# An antibody Fv against shikimate kinase

This site on Desulfurobacteriaceae shikimate kinase posed a problem of mixed chemistry: a binder had to cover nonpolar patches while accommodating the arginines, lysines and carboxylates around them. All structures and binding effects here were computed, and none was tested experimentally.

Target sequence: MKDKIVLVGFMGSGKTTVGKLLSKVLKIPFVDLDEEIVKRTNMSIPCIFEKFGEERFREIERKTLVEFLLKPKNLVISTGGGAPTYKNNMELINKNSVSVYLKTDFEKLWERISKDSNRPLVRLGKEKVRDLLKRRLSHYEKAKIIIRTDELTPEEVVKKILPEVS

Starting design: VH: QVQLQESGPGLVKPSETLSLTCTVSGGFSEYYYWSWIRQPPGKGLEWIGYISDSGVADYNPSLRSRVTISVDTSKNQFSLKLSSVTAADTAVYYCARLLIYEGGYLPAFDIWGQGTMVTVSS VL: DIQMTQSPSSLSASVGDRVTITCQASQDIKKYLNWYQQKPGKAPKLLIYDATNLKTGVPSRFSGSGSGTDFTFTISSLQPEDIATYYCQQGDSEDLTFGLGTKVDIK

A model of the two together, with the target as the first chain:
Amino acid sequence: MKDKIVLVGFMGSGKTTVGKLLSKVLKIPFVDLDEEIVKRTNMSIPCIFEKFGEERFREIERKTLVEFLLKPKNLVISTGGGAPTYKNNMELINKNSVSVYLKTDFEKLWERISKDSNRPLVRLGKEKVRDLLKRRLSHYEKAKIIIRTDELTPEEVVKKILPEVS
Amino acid sequence: QVQLQESGPGLVKPSETLSLTCTVSGGFSEYYYWSWIRQPPGKGLEWIGYISDSGVADYNPSLRSRVTISVDTSKNQFSLKLSSVTAADTAVYYCARLLIYEGGYLPAFDIWGQGTMVTVSS
Amino acid sequence: DIQMTQSPSSLSASVGDRVTITCQASQDIKKYLNWYQQKPGKAPKLLIYDATNLKTGVPSRFSGSGSGTDFTFTISSLQPEDIATYYCQQGDSEDLTFGLGTKVDIK
């Protein structure tokens, strides 16, 4: 079994739900990378963006990602939606883990996230969210495993992942 | 450091097309929309529209029928065309960066150009 | 679209005075209101985002409060360099809307 399983995907793809289930089944810890960044910095991610800007956030995100990838411990890691796009992050993930892209059709993603008025991009409309997914898609598709989730429960998604990591 | 600079003619005849360019130093990102905002003399600010570096645009409904915003990433530029101008279109025109962060605050115009005065007159 | 009503349209105050400006939205915009300063002959500058958060580098005499429909911008001790027009702007919809501005002068 590989040391690390890394879940990548767009907002609303179910990374946290699948990650927690996988963690339970495999009896290894689950790590949400965004939560670790908040803990490490004692700052919300929006505050990091305002104070340091996007490039500094991406550097902090990358440093945190590398730290968890290199820990001598089995982990399930969920990344933020933008982490795979920065520098060679996706190559580092693939070198040090079994990467899994939770691929969900845009219409289903939009259905899930459009109810969350606290996401600024959602407030600006569907086409801006579609554009963001389009820009990121090629990075997500570099994952070792691609699971189409549209017709699957989280439990069924975990069942598809298990043979590839056991 | 990101800097924005407007350029274009300061005088435009009625019924013609106002055309401006904004040059961007510091690059494009998925978190920025590139915006035009205008201010008639002695008046307040009016948002015109914005565009992403991939070409996704949105416009103020009151100007939508006359406005086109475009982007040329190879030149680090975005532009404004406002057709069929009248004296009411006389204003200082600003380009500005609209920061949109998927999990946080915004939208806000965090960086502005210096502005360029455009007069519509015979 | 969301209309922003800003009060007063102008004011004069002495150096050291507390200055308060209000902005009212035509509908609930939660906390998604920004404040800008425009000094004479200059471009606007973002001071406060999401109602209460000071942008990095903005002096602490500036503050913002409010949520929903009613928002307040305060200068705790007016300085000569604070002569400007101040604008609110809502960020809760696709159609970004500014208030009409408040001109602040020194007596």

Numbering is sequential along each chain. Binder residues are marked VH or VL, and unmarked residues belong to the target. The baseline was the best design at the time of each trial.

## Contacts with the charged helices

Trial 1 put aspartate in place of VH Tyr31 and proline in place of VL Glu94. Predicted binding was worse than the starting design's. The tyrosine had touched Phe49 and Glu54 and hydrogen-bonded to Arg58 and Arg136, while the glutamate had rested against Leu124. The variant could not be placed reliably, leaving the cause open.

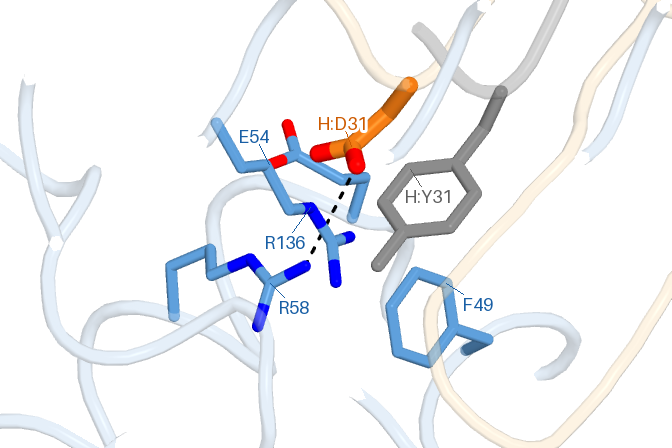
Aspartate in place of VH Tyr31 near Phe49, Glu54 and Arg58, with the old side chain gray, the new orange and target residues blue. The close-ups each come from a single predicted structure, whose polar contacts are dashed; the text follows the consensus of the predictions, so the two can differ.

With threonine in place of VH Ser54, leucine in place of VL Tyr49 and asparagine in place of VL Gly91, recognition in trial 2 was expected to deteriorate. The original residues had respectively hydrogen-bonded to Asp131, contacted Glu50 and bonded through the backbone to Arg123. No dependable structure showed which interactions survived.

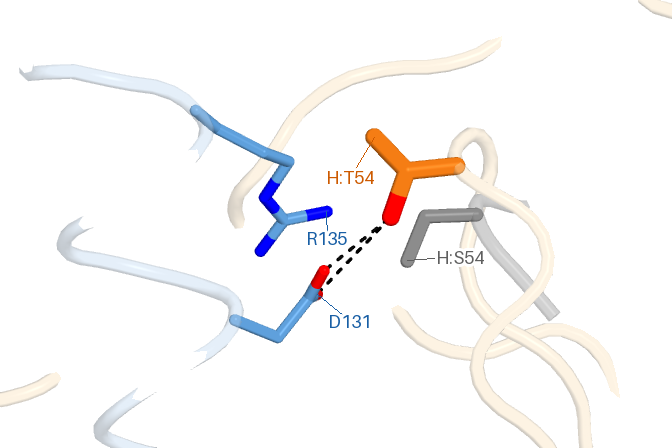
Threonine in place of VH Ser54, beside Asp131 and Arg135.

Trial 3, asparagines in place of VH Asp53 and VH Asp58 with tryptophan in place of VH Tyr101, came down to poorer predicted binding. Neutralizing the aspartates forfeited salt bridges to Arg135 and Lys128, and the larger ring may have crowded Ile45 and Phe49, though the new geometry was uncertain.

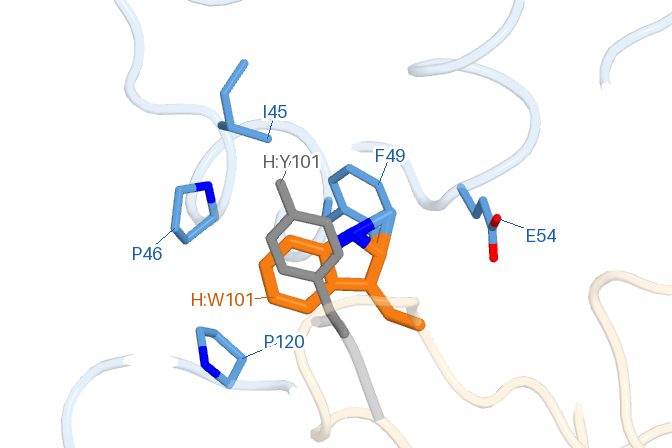
Tryptophan in place of VH Tyr101, near Ile45, Pro46 and Phe49.

## CDR-H3 and the Asn118 loop

Trial 4 put valine in place of VH Ile100 and lysine in place of VH Gly103: a large predicted improvement. Valine kept the contacts with Leu121 and Leu124, while lysine only grazed Asp34 and nearby residues. VH Gly104 gained a backbone-to-backbone hydrogen bond with Asn118 and VH Tyr33 reached Leu121, although VL hydrogen bonds to Asn118 and Arg123 disappeared. The loop may have settled more favorably. Both substitutions entered the baseline.

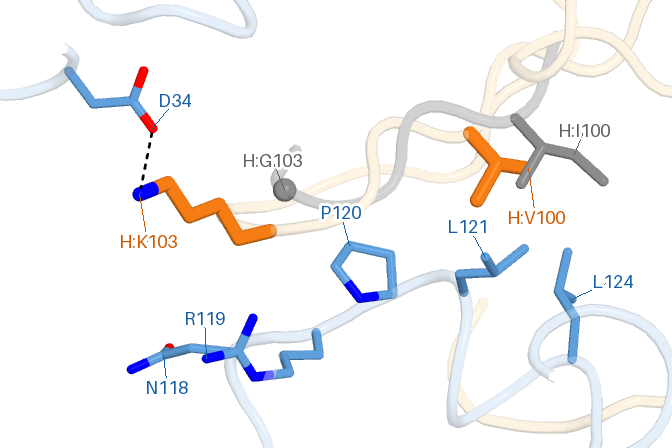
Valine in place of VH Ile100 and lysine in place of VH Gly103, with Asp34, Asn118, Leu121 and Leu124.

## Around Lys128 and Arg123

In trial 5, glutamate in place of VH Asp58 and alanine in place of VL Gly91 left the computed interaction essentially alone. The longer acid preserved the Lys128 salt bridge, and alanine, like glycine, scarcely reached Arg123. Neither was kept.

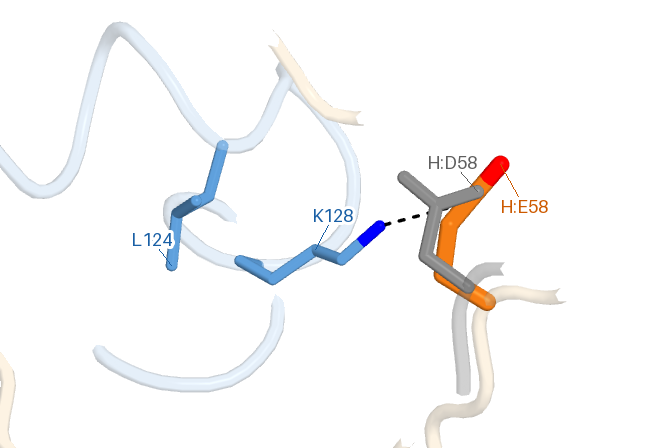
Glutamate in place of VH Asp58, near Leu124 and Lys128.

The trial 6 variant, with histidines in place of VH Tyr31 and VH Asp58, seemed in the model to bind less strongly than the baseline. VH His31 kept a hydrogen bond to Arg58 but not Arg136, and VH His58 lost the Lys128 salt bridge. Either loss could have mattered.

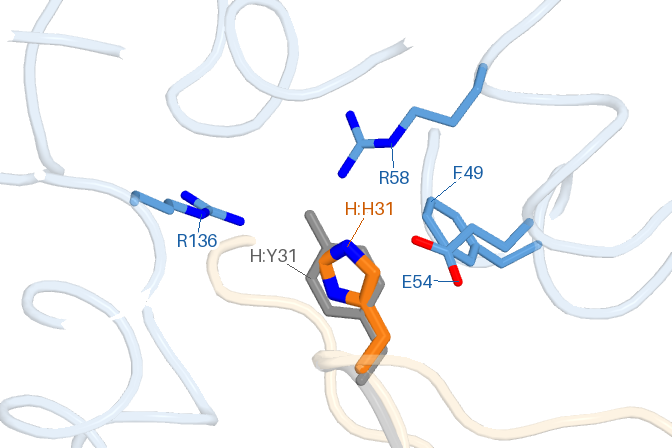
Histidine in place of VH Tyr31, with Phe49, Glu54, Arg58 and Arg136.

Trial 7 put glutamine in place of VH Tyr33, arginine in place of VL Tyr32 and serine in place of VL Gly91. Predicted binding was far worse than the baseline's. The VH ring had contacted Leu121 and Lys128, and the VL ring Arg123. Lost packing and repulsion between arginines were plausible causes, but no reliable structure emerged.

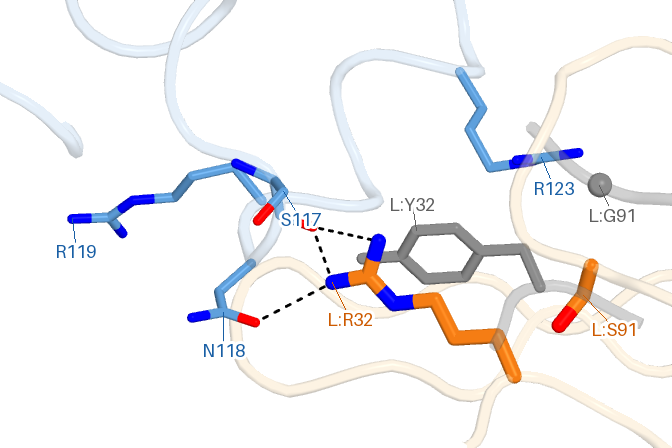
Arginine in place of VL Tyr32 and serine in place of VL Gly91, near Ser117, Asn118 and Arg123.

With glutamine in place of VH Tyr50 and leucine in place of VL Tyr49, recognition in trial 8 was expected to deteriorate sharply. The tyrosines had lain against Lys128 and Glu50, respectively. Glutamine made no lasting contact and leucine only brushed Glu50, suggesting that neither filled the space left by a ring.

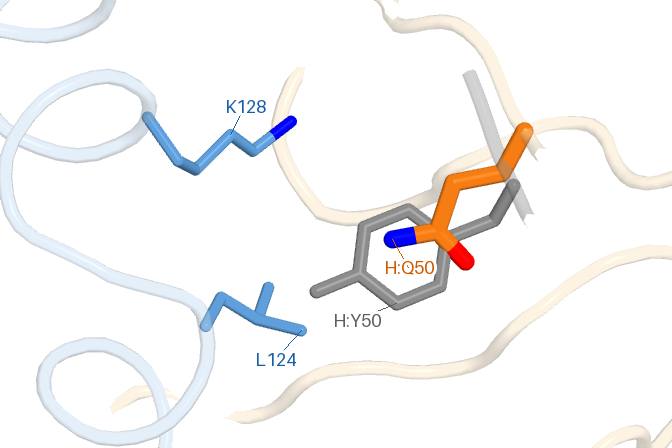
Glutamine in place of VH Tyr50, beside Leu124 and Lys128.

## The nonpolar patches and their borders

Trial 9 combined aspartate in place of VH Tyr33, serine in place of VH Val100 and tyrosine in place of VH Gly104. The upshot was much poorer predicted binding. Small polar groups replaced side chains covering Leu121 and Leu124, and a bulky residue replaced the glycine bonded to Asn118. Packing or loop shape may have suffered, but the variant's placement was unresolved.

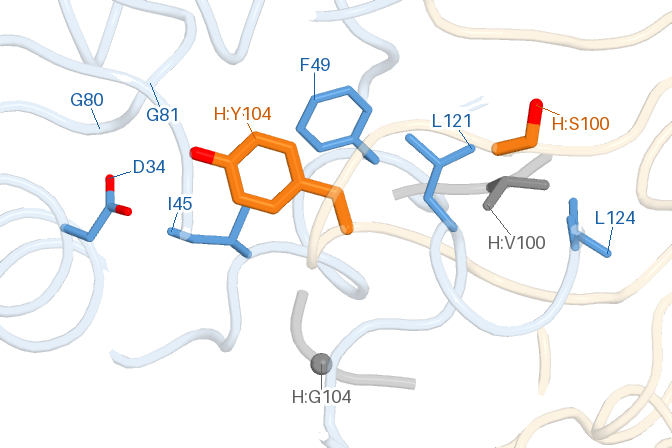
Tyrosine in place of VH Gly104 and serine in place of VH Val100, overlaid on the earlier design's pose near Asp34, Ile45, Leu121 and Leu124.

Trial 10 put phenylalanine in place of VH Tyr101 and isoleucine in place of VH Pro107: a probable wash in the prediction. Phenylalanine additionally reached Phe57, and isoleucine settled against Pro120, Arg123 and Leu124. Losses elsewhere, including the bond from VH Tyr31 to Arg136, may have offset these gains. The baseline stood.

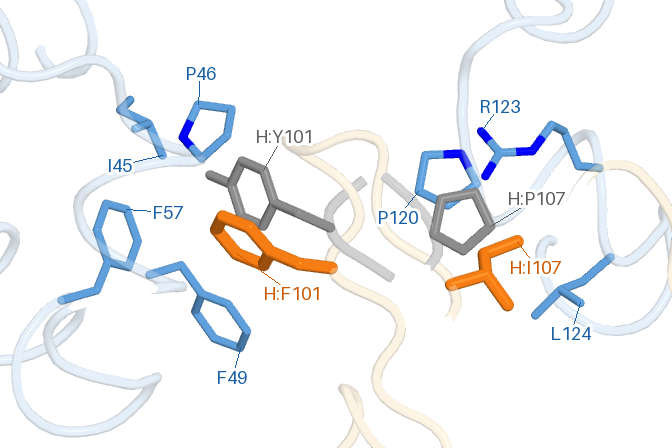
Phenylalanine in place of VH Tyr101 and isoleucine in place of VH Pro107, with Phe49, Phe57, Pro120 and Leu124.

In trial 11, asparagine in place of VH Asp53 and isoleucine in place of VL Tyr32 greatly weakened the computed interaction. They removed the charge paired with Arg135 and the tyrosine that lay against Arg123 and hydrogen-bonded to the Ser117 backbone. The new contacts could not be established, nor the two effects separated.

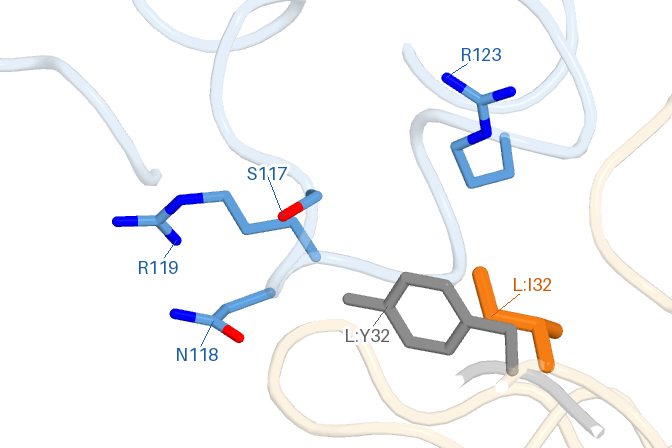
Isoleucine in place of VL Tyr32, near Ser117, Asn118 and Arg123.

Trial 12 put aspartate in place of VH Tyr31, phenylalanine in place of VH Tyr101 and glycine in place of VH Leu106. The modelled variant seemed to bind far more strongly than the baseline. Aspartate formed a salt bridge with Arg58 despite the nearby negative Glu54, phenylalanine reached Phe57, and glycine traded contact with Pro46 for a backbone hydrogen bond to Arg123. VH Tyr32 also met Phe49 and Glu54. The first two substitutions had appeared earlier without an overall gain, so the glycine or the combination may have been decisive. All three were carried forward.

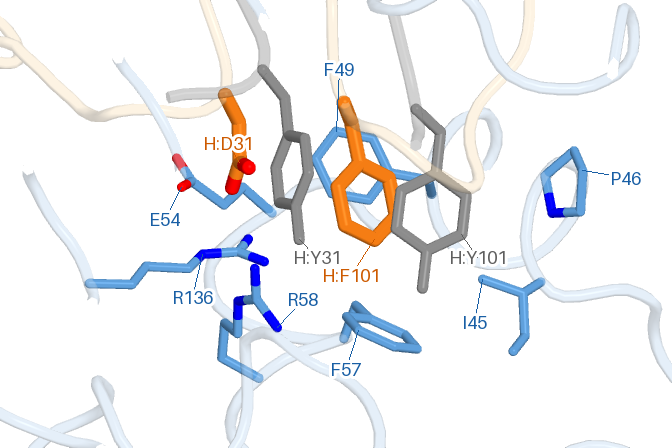
Phenylalanine in place of VH Tyr101 and aspartate in place of VH Tyr31, with Phe49, Glu54, Phe57 and Arg58.

Trial 13 put tyrosines in place of VH Asp31 and VL Gly91, and threonine in place of VH Val100. Predicted binding fell below the baseline's. The Arg58 salt bridge became a hydrogen bond, threonine lost Leu121, and VL Tyr91 touched Pro120 and Arg123 without glycine's backbone bond. VH Tyr33 also left Leu121 and Leu124, so thinner nonpolar coverage may have contributed.

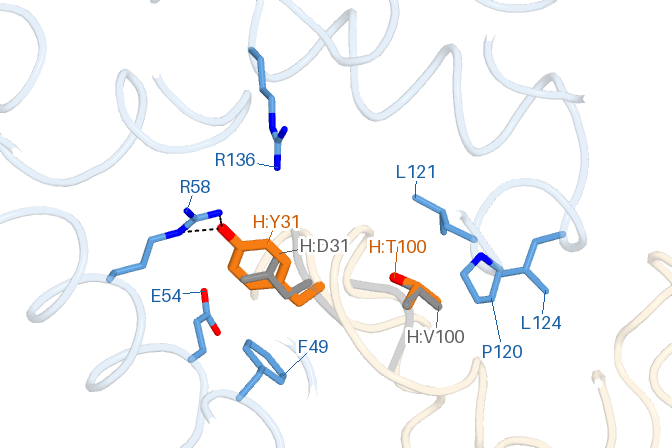
Tyrosine in place of VH Asp31 and threonine in place of VH Val100, with Phe49, Arg58, Leu121 and Leu124.

With lysine in place of VH Tyr50, isoleucine in place of VH Leu99 and serine in place of VH Lys103, recognition in trial 14 was expected to deteriorate severely. The new lysine brought positive charge beside Lys128, isoleucine lost hold of Phe49, and serine gave up the salt bridge that VH Lys103 had by then formed with Asp34. Each was a plausible cost.

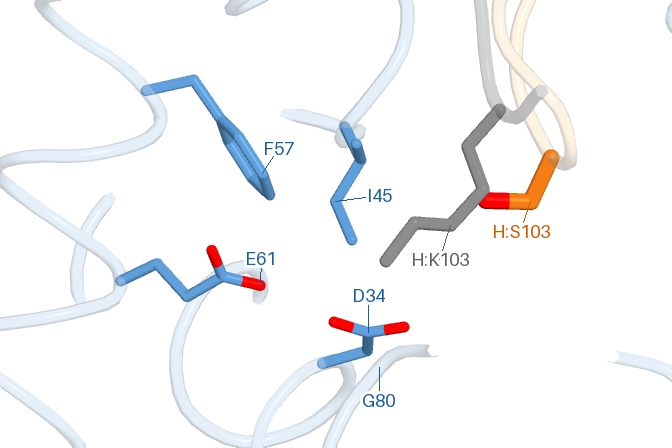
Serine in place of VH Lys103, near Asp34 and Ile45.

## The whole interface

The best design came from trial 12, with far better predicted binding than the start and a confidently modelled interface. Its substitutions were all in VH: Asp31, Val100, Phe101, Lys103 and Gly106.

Final design: VH: QVQLQESGPGLVKPSETLSLTCTVSGGFSEDYYWSWIRQPPGKGLEWIGYISDSGVADYNPSLRSRVTISVDTSKNQFSLKLSSVTAADTAVYYCARLLVFEKGYGPAFDIWGQGTMVTVSS VL: DIQMTQSPSSLSASVGDRVTITCQASQDIKKYLNWYQQKPGKAPKLLIYDATNLKTGVPSRFSGSGSGTDFTFTISSLQPEDIATYYCQQGDSEDLTFGLGTKVDIK

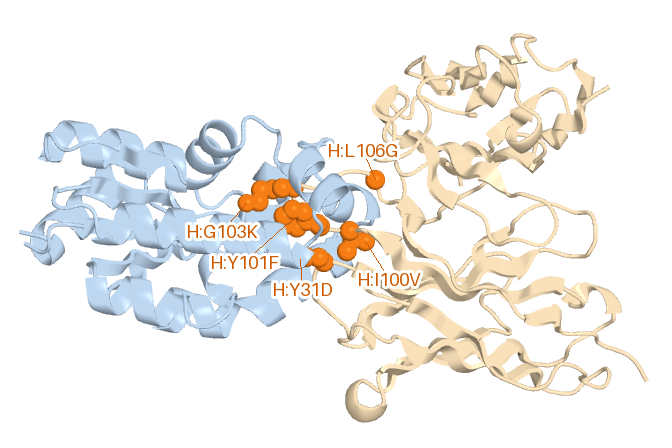
The final complex, with the target pale blue, the binder pale orange and side chains differing from the start as orange spheres.

Because substitutions came in groups, individual preferences remained inferences. The predictions favored matched charges: acids at VH 30, 31, 53, 58 and 102 facing Arg58, Lys128, Arg135 and Arg136, an acid at VL 92 facing Arg123, and lysine at VH 103 facing Asp34.

They also favored a compact nonpolar side chain at VH 100 against Leu121 and Leu124, phenylalanine at VH 101 against Ile45, Phe49 and Phe57, and tyrosines at VH 33, VH 50, VL 32 and VL 49. Glycine suited VH 106 and VL 91, whose backbones bonded to Arg123, and was best retained at VH 104. The combinations to avoid were those that stripped these tyrosines, neutralized salt bridges, made VH 100 polar, or set positive charge beside Lys128 or Arg123.